# Shaping a minibinder against a DUF1697 protein

The starting design is a 94-residue minibinder that rests mainly its third and fourth helices against the target, a DUF1697 domain-containing protein from Kordiimonadales. All structures and outcomes here are computed, not measured.

Target sequence: MTVWIALFRGINVGGNNIVPMKELRTLLEGIGFSGVQTYIQSGNAVFSSSETSAEKIRTLILKSVEEKFGFTTKIMMLQRDELEAAVSANPFPEGEADPKMLHLFFLGARPENTDLAVFDQWKKDSESIALIGDVFYLHAREGIGRSKTAERAERLLAVSATARNWRSSCKILELAQSV

Starting design: SILDLVYKYVLTRDQLEAVIDEAIRFFEEAAKSKYPKVKKNAETAAYQSRNFKDELAELSDEDVEELQDEFAPVLKFHRKELKRLIKEGKRNGN

The two are predicted to dock like this:
């Protein structure tokens, strides 16, 4: 059995793509996943399955979501040990005291160009960035809401990215460890 | 308005729930509109606001305070939709 994490992108943020979390849990259980739990309306699901292919799991979930809710969304798939490694590798421990200012961007692929100097014209002096493995870390001491670094991360890294703050990342890991 | 306070400050659970409850009351009243687009938009906003409130009830008070950056898109949607419905009400002479 593998413990999986599915991070949804773009659900429940506007008047579209509405997915109640209780219905999402029922949908995932109906596919055959075990130990299904969710965390907050942005769509963070943890579950176990004997399936070892992230692509097959993503495809099953996306198909079921489209059939039940009538829209297509994006899902970032992680295994429990991948999230554990990302949390353990946090290069900005000082940011843990104010978790809403520290964000992990889970990348869909390893960026070809790992030179973060491309961020220099956008990054504020108050911001710190790092790329470790397939995770881009942003400590934005003035918050992420107006961060040009956060806004441009996908374009500058040229890979898909799904962001969660430190508190969310730790809570999702907690749920995955309890499966 | 109380919604402006939400975008400027970290709120307690009680304050945030009061904002959401006021938004729900407004959206549910707007959903009585005889104008179909106003009705549909207000019904959708009310539904999403109630789902958001249900998820808040599952969180600790600490989580509510520390996750407000992740709630911001939902709160921004509430603010925009309330403003839009108020303007449409004035133009339509409800």
């Amino acid at each position: 059995m593998t413990v999986w994490i599915a991070l949804f992108r773009g659900i429940n943020v506007g008047g579209n793509n509405i997915v109640p979390m209780k219905e999402l849990r029922t949908l995932l259980e109906g596919i055959g996943f075990s130990g299904v739990q969710t965390y907050i309306q942005s769509g963070n699901a943890v579950f176990s399955s004997s399936e070892t292919s992230a692509e097959k799991i993503r495809t099953l979930i996306l198909k079921s979501v489209e059939e039940k809710f009538g829209f297509t969304t994006k899902i970032m798939m992680l295994q429990r040990d991948e999230l554990e490694a990302a949390v353990s590798a946090n290069p900005f421990p000082e940011g843990e005291a104010d978790p809403k200012m520290l964000h992990l961007f889970f990348l869909g692929a390893r960026p070809e160009n790992t030179d973060l100097a491309v961020f220099d014209q956008w990054k504020k002096d108050s911001e710190s960035i790092a790329l470790i493995g397939d995770v881009f870390y942003l400590h934005a001491r003035e918050g992420i809401g107006r961060s040009k670094t956060a806004e441009r991360a996908e374009r500058l890294l040229a890979v898909s990215a799904t962001a969660r703050n430190w508190r969310s990342s730790c809570k999702i890991l907690e749920l995955a460890q309890s499966v | 308005s109380i919604l402006d306070l939400v975008y400027k400050y970290v709120l307690t659970r009680d304050q945030l729930e009061a904002v959401i409850d006021e938004a729900i009351r407004f959206f549910e009243e707007a959903a009585k509109s005889k104008y179909p687009k106003v009705k549909k938009n207000a019904e959708t906003a009310a539904y999403q606001s109630r789902n958001f409130k249900d998820e808040l009830a599952e969180l600790s008070d600490e989580d509510v305070e520390e996750l407000q950056d992740e709630f911001a898109p939902v709160l921004k949607f509430h603010r925009k939709e309330l403003k839009r419905l108020i303007k449409e009400g004035k133009r339509n002479g409800n």

On binder helix 3, Tyr47 and Gln48 meet a target loop running through Asn12, Gly14, Gly15, Ile18 and Pro20. Helix 4 lays Phe77 against that loop's glycines, sets Leu67 on target Tyr39 and Ile40, and brings acidic residues up to target Lys100 and Arg167. Each mutant is made from, and compared with, the working design, meaning the best one so far.

## 1. What do Y47D and E62Q do together?

The mutant scores far below the starting design and cannot be placed reliably on the target. Y47D removes the ring that lies against target Ile18 and Pro20, while E62Q removes the charge that pairs with target Arg167. Either loss could be responsible.

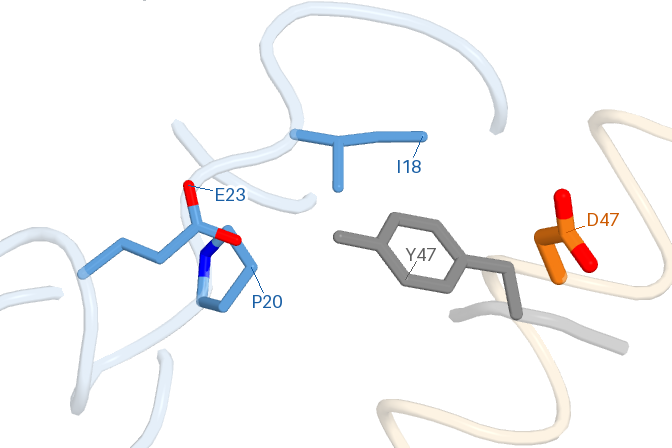
Y47D beside target Ile18, Pro20 and Glu23, with the old side chain gray, the new one orange and target residues blue. These views use one predicted model apiece and draw its polar contacts as dashes; the text follows the consensus of the predictions, so the two can differ.

## 2. What happens with T12D and S60E?

The pair scores about level with the starting design and is not kept. Both substitutions add acids to binder loops. Position 12 has no lasting target contact either way, and position 60 goes from grazing target Arg167 to grazing Lys171, probably too lightly to matter.

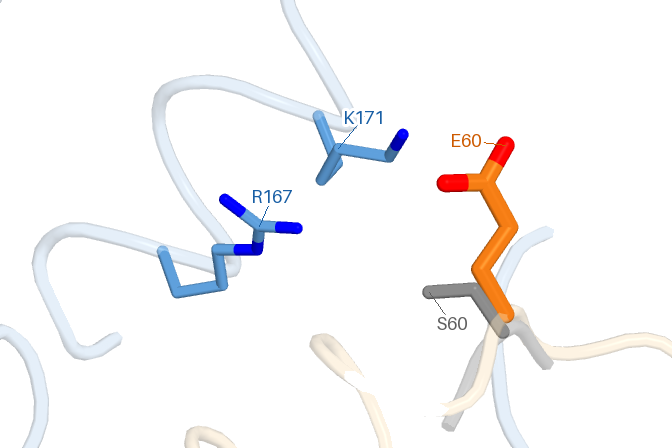
S60E with target Arg167 and Lys171.

## 3. How do E70Y and F77L fare?

Together they score far below the starting design, with no dependable pose. Binder Glu70 normally hydrogen-bonds to target Ser168 and the Asn165 backbone, a polar site that may not suit a bulky ring. Leucine, meanwhile, lacks the flat face that Phe77 offers target Gly14 and Gly15. The two effects cannot be separated.

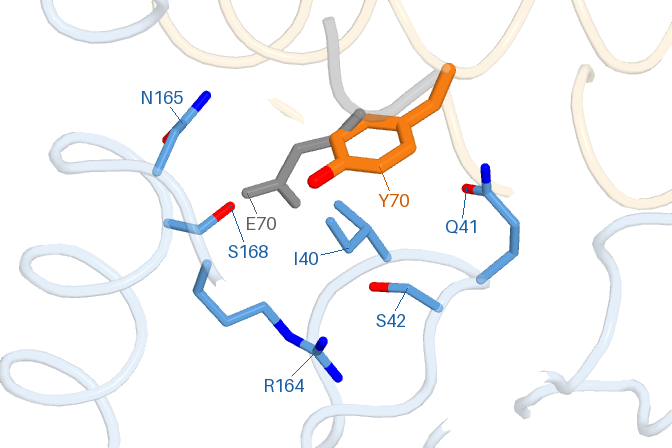
E70Y laid onto the earlier pose, with target Ile40, Gln41, Ser42, Arg164, Asn165 and Ser168.

## 4. What does Y47F change?

Y47F scores below the starting design. Phenylalanine rests on target Ile18 and Pro20 just as tyrosine does, so these contacts do not explain the drop. The only chemical difference is the hydroxyl, which suggests that the ring's polar tip is useful here.

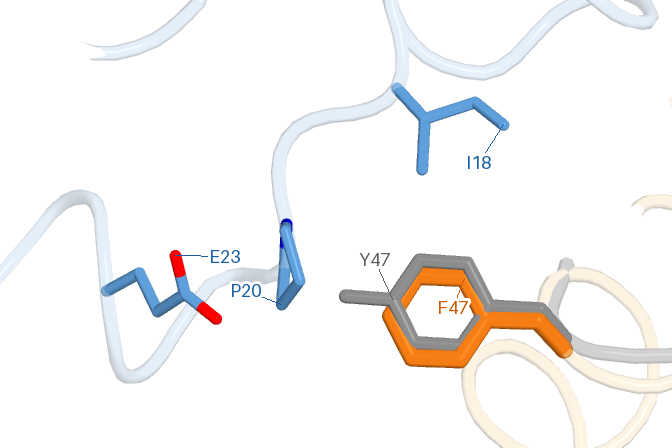
Y47F with target Ile18, Pro20 and Glu23.

## 5. What comes of H78Y?

This mutant scores above the starting design and becomes the working design. Neither residue at this helix 4 position holds a steady target contact, so the benefit may be indirect. Binder Glu66 gains a salt bridge to target Lys100, while Glu70 trades its bond to the target's Asn165 backbone for contact with Ile40 and a hydrogen bond to Ser42.

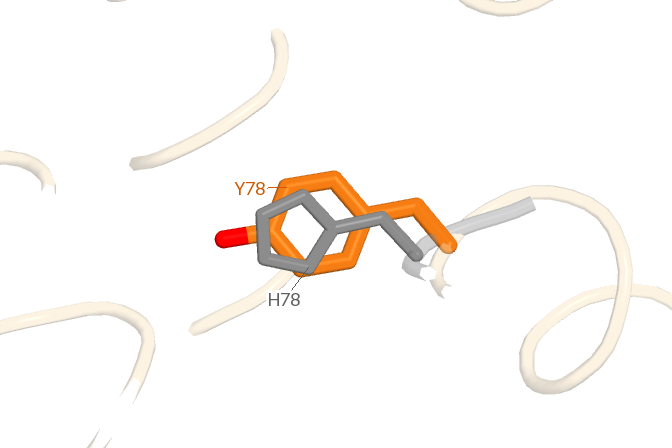
H78Y, with no target residue near enough to draw.

## 6. Where do Y9R and F77H land?

They land below the working design. Binder loop position 9 loses a faint touch on target Gly143. His77 stays against target Gly14, but hydrogen-bonds to the Gly15 backbone instead of lying against that residue. Elsewhere, binder Glu66 loses its bridge to Lys100 and Leu67 leaves Arg167. A smaller, more polar ring may cover the glycines less well, though Y9R could share the blame.

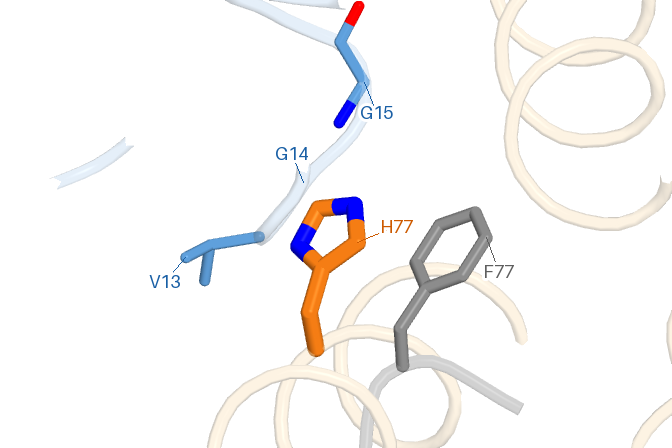
F77H with target Val13, Gly14 and Gly15.

## 7. How does F77K compare?

F77K scores far below the working design, and no trustworthy pose emerges. Having no side chains, target Gly14 and Gly15 expose backbone on which a flat ring can lie. A flexible, charged lysine is probably a poor replacement, and here no second substitution clouds the result.

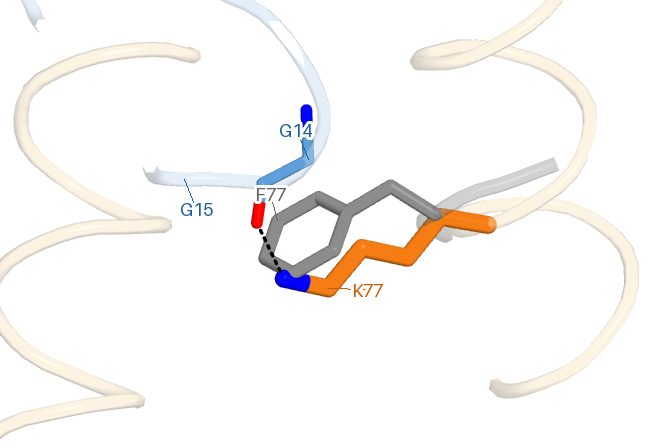
F77K with target Gly14 and Gly15.

## 8. What is the effect of E66D?

E66D scores above the working design and is carried forward. The shorter acid on helix 4 switches its salt bridge from target Lys100 to Arg167. It still touches Pro99 and Arg167, keeps its backbone hydrogen bond to Asn165, and remains near the like-charged Asp98. Aspartate's reach may simply suit the arginine better.

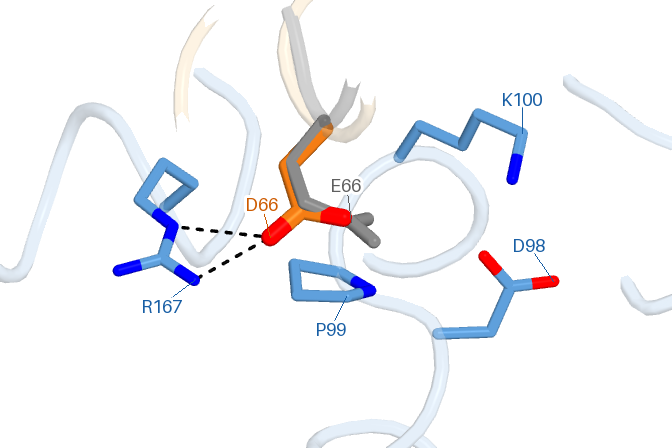
E66D with target Asp98, Pro99, Lys100 and Arg167.

## 9. What follows from L59I and S60K?

The mutant scores far above the working design, and both loop substitutions are kept. Yet neither new residue steadily touches the target, whereas Leu59 lay against Tyr39 and Ile40.

Instead, the binder shifts. Its Glu55 gains contact with target Ile40 and a hydrogen bond to Gln41, and its Glu58 forms a salt bridge with Arg25. Binder Thr44 eases off target Ile18, and Tyr47 loses Pro20 and a hydrogen bond to Glu23. The altered loop may let the helices seat better, but neither substitution can be credited alone.

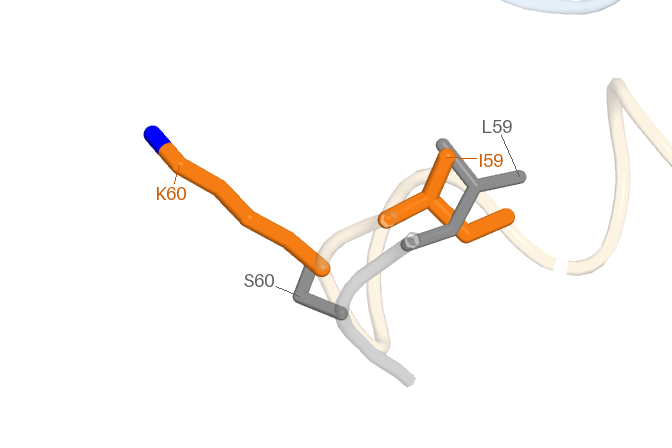
L59I and S60K, with the old binder laid onto the new pose and no target residue near enough to draw.

## 10. What does T44V do?

It scores about the same as the working design, which stays. Valine replaces threonine's hydroxyl with a methyl group at similar size. Both only brush target Gly15 and Ile18 from helix 3, so the difference probably counts for little.

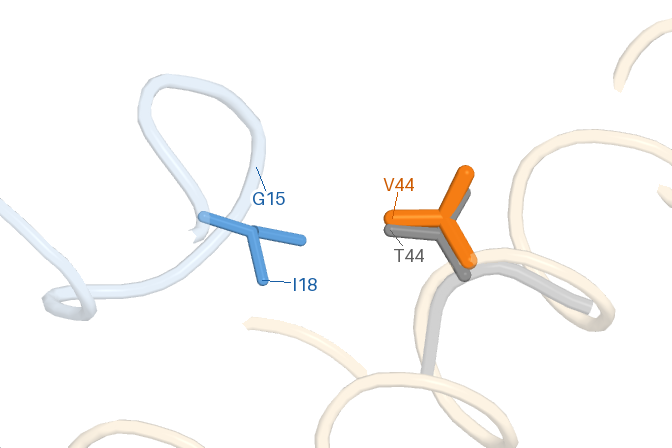
T44V with target Gly15 and Ile18.

## 11. How does E65Y turn out?

Tyrosine here scores below the working design. On helix 4, Glu65 forms salt bridges with target Lys100 and Arg167, whereas Tyr65 only touches and hydrogen-bonds to Lys100. Binder Asp69 also loses its hold on that lysine. This basic patch seems to prefer an acid, even though binder Asp63 picks up a bridge to Arg167.

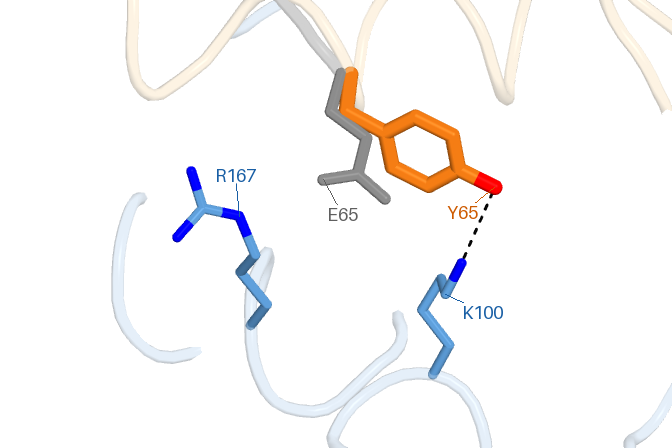
E65Y with target Lys100 and Arg167.

## 12. What about E55Y?

E55Y scores below the working design. The new ring on helix 3 keeps contact with target Ile40 and Gln41, reaches Met21, and hydrogen-bonds to the Ile40 backbone. However, the hydrogen bond to Gln41 goes, as does the one from binder Asp63 to target Tyr39. The extra surface apparently does not repay the lost bonds and charge.

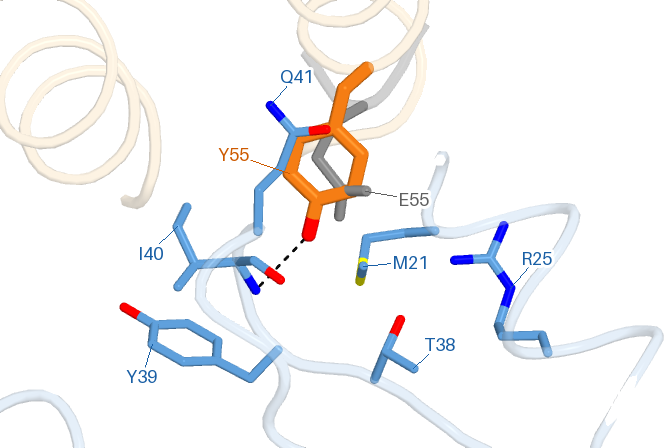
E55Y with target Met21, Arg25, Thr38, Tyr39, Ile40 and Gln41.

## 13. How does the design respond to E62R and F77N?

The combination scores below the working design. Binder Glu62 pairs with target Lys171, albeit near Glu174, while Arg62 sits by the like-charged Arg167. Asn77 only skims target Val13 and Gly14, where phenylalanine covered the glycines.

The pose also moves: binder Tyr47, Glu55 and Ile59 find other contacts, but the Glu55 bond to target Gln41 and the Glu58 bridge to Arg25 disappear. Repulsion and the missing ring are both plausible causes.

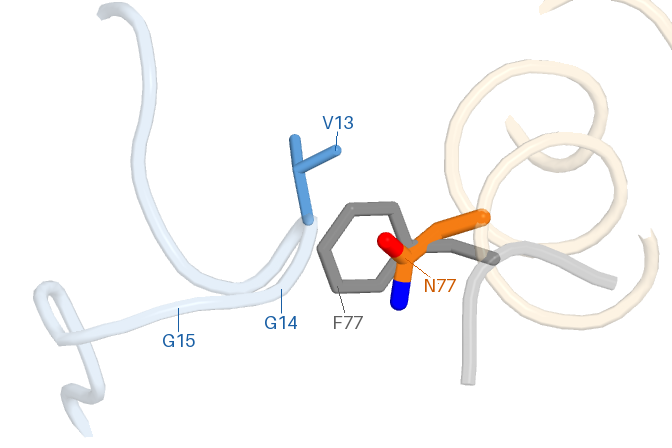
F77N with target Val13, Gly14 and Gly15.

## 14. Where does L67F land?

It scores roughly even with the working design and is set aside. The larger side chain on helix 4 keeps target Ile40 and adds Gln41. Binder Glu55 gives up Ile40 and its Gln41 hydrogen bond, touching Met21 and taking over the Arg25 salt bridge from Glu58. Gains and losses appear to cancel.

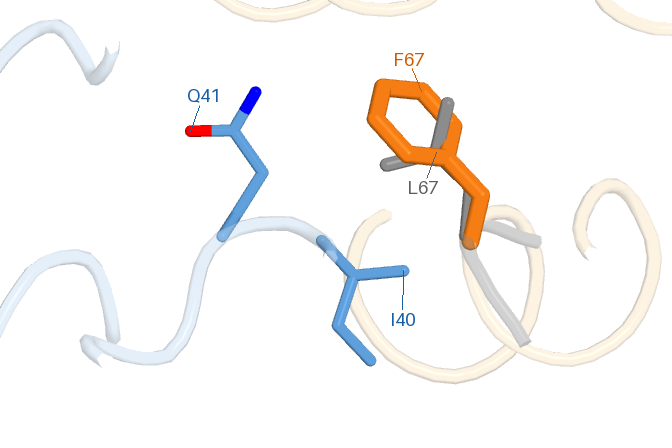
L67F with target Ile40 and Gln41.

## 15. What happens with F77Y?

The mutant scores on a par with the working design, so Phe77 stays. Tyrosine lies against target Gly14 and Gly15 as phenylalanine does. Alongside the leucine, histidine, lysine and asparagine mutants, this suggests that a six-membered aromatic ring is what counts.

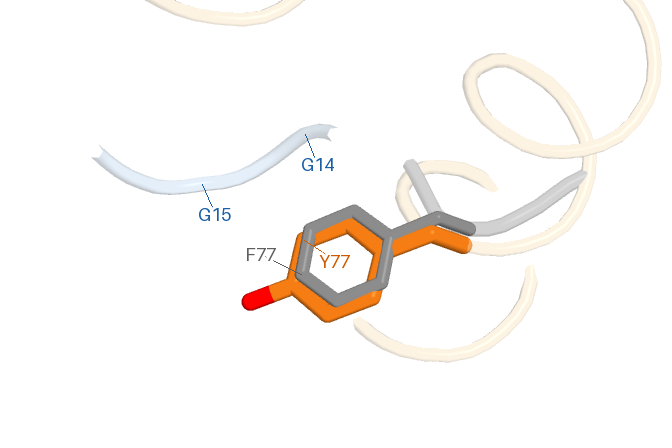
F77Y with target Gly14 and Gly15.

## 16. How does Q48P fare?

Q48P scores far below the working design. Binder Gln48 touches target Asn12 and Ile18 and hydrogen-bonds to the Asn12 backbone. Proline retains only Ile18, and binder Val74 loses target Val13. Lacking a backbone NH, proline may also distort helix 3, so the lost contacts need not be the whole cause.

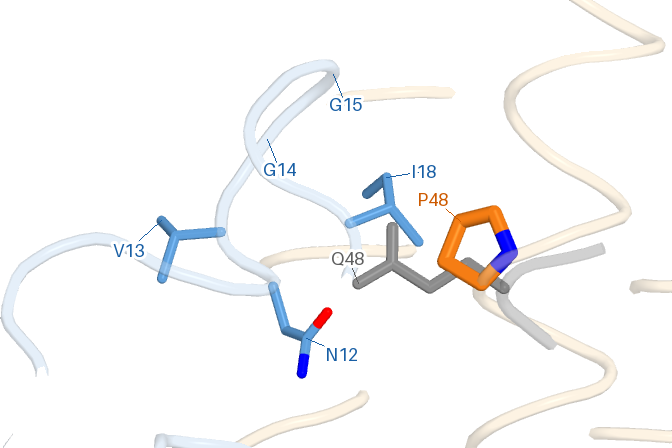
Q48P with target Asn12, Val13, Gly14, Gly15 and Ile18.

## The final design and what the target wants

The best design carries H78Y, E66D, L59I and S60K. It scores far above the start, with a confidently predicted interface.

Final design: SILDLVYKYVLTRDQLEAVIDEAIRFFEEAAKSKYPKVKKNAETAAYQSRNFKDELAEIKDEDVEDLQDEFAPVLKFYRKELKRLIKEGKRNGN

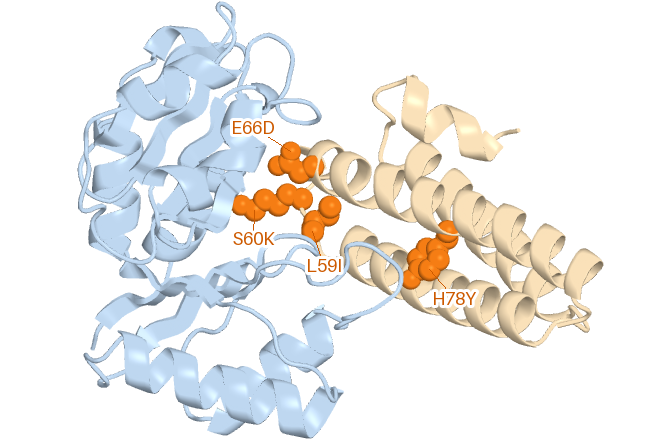
The final complex, with the target pale blue, the binder pale orange and side chains that differ from the start as orange spheres.

The predictions favor aromatic cover for the target's glycine loop: phenylalanine or tyrosine at binder position 77, beside Tyr78, which in the final pose also lies on the glycines and hydrogen-bonds to the Gly15 backbone. On helix 3, they favor tyrosine at 47 against target Ile18 and glutamine at 48 reaching the Asn12 backbone.

Acids carry much of the remaining modelled interface. Binder Glu65, Asp66 and Asp69 face target Lys100 and Arg167, with the shorter acid preferred at 66. Binder Glu62 and Asp63 pair with Lys171, and Glu58 with Arg25. Along the target strand, binder Glu55 and Glu70 hydrogen-bond around Gln41 and Ser42, while leucine or phenylalanine at 67 covers Ile40. The Ile59 and Lys60 pair is favored too, apparently for how it seats the binder.

The predictions argue against proline at 48, lysine at 77, removing the Tyr47 hydroxyl, and exchanging the acids at 55 or 65 for tyrosine. Giving up the acids at 62 or 70 also looks risky, though that evidence comes only from double mutants.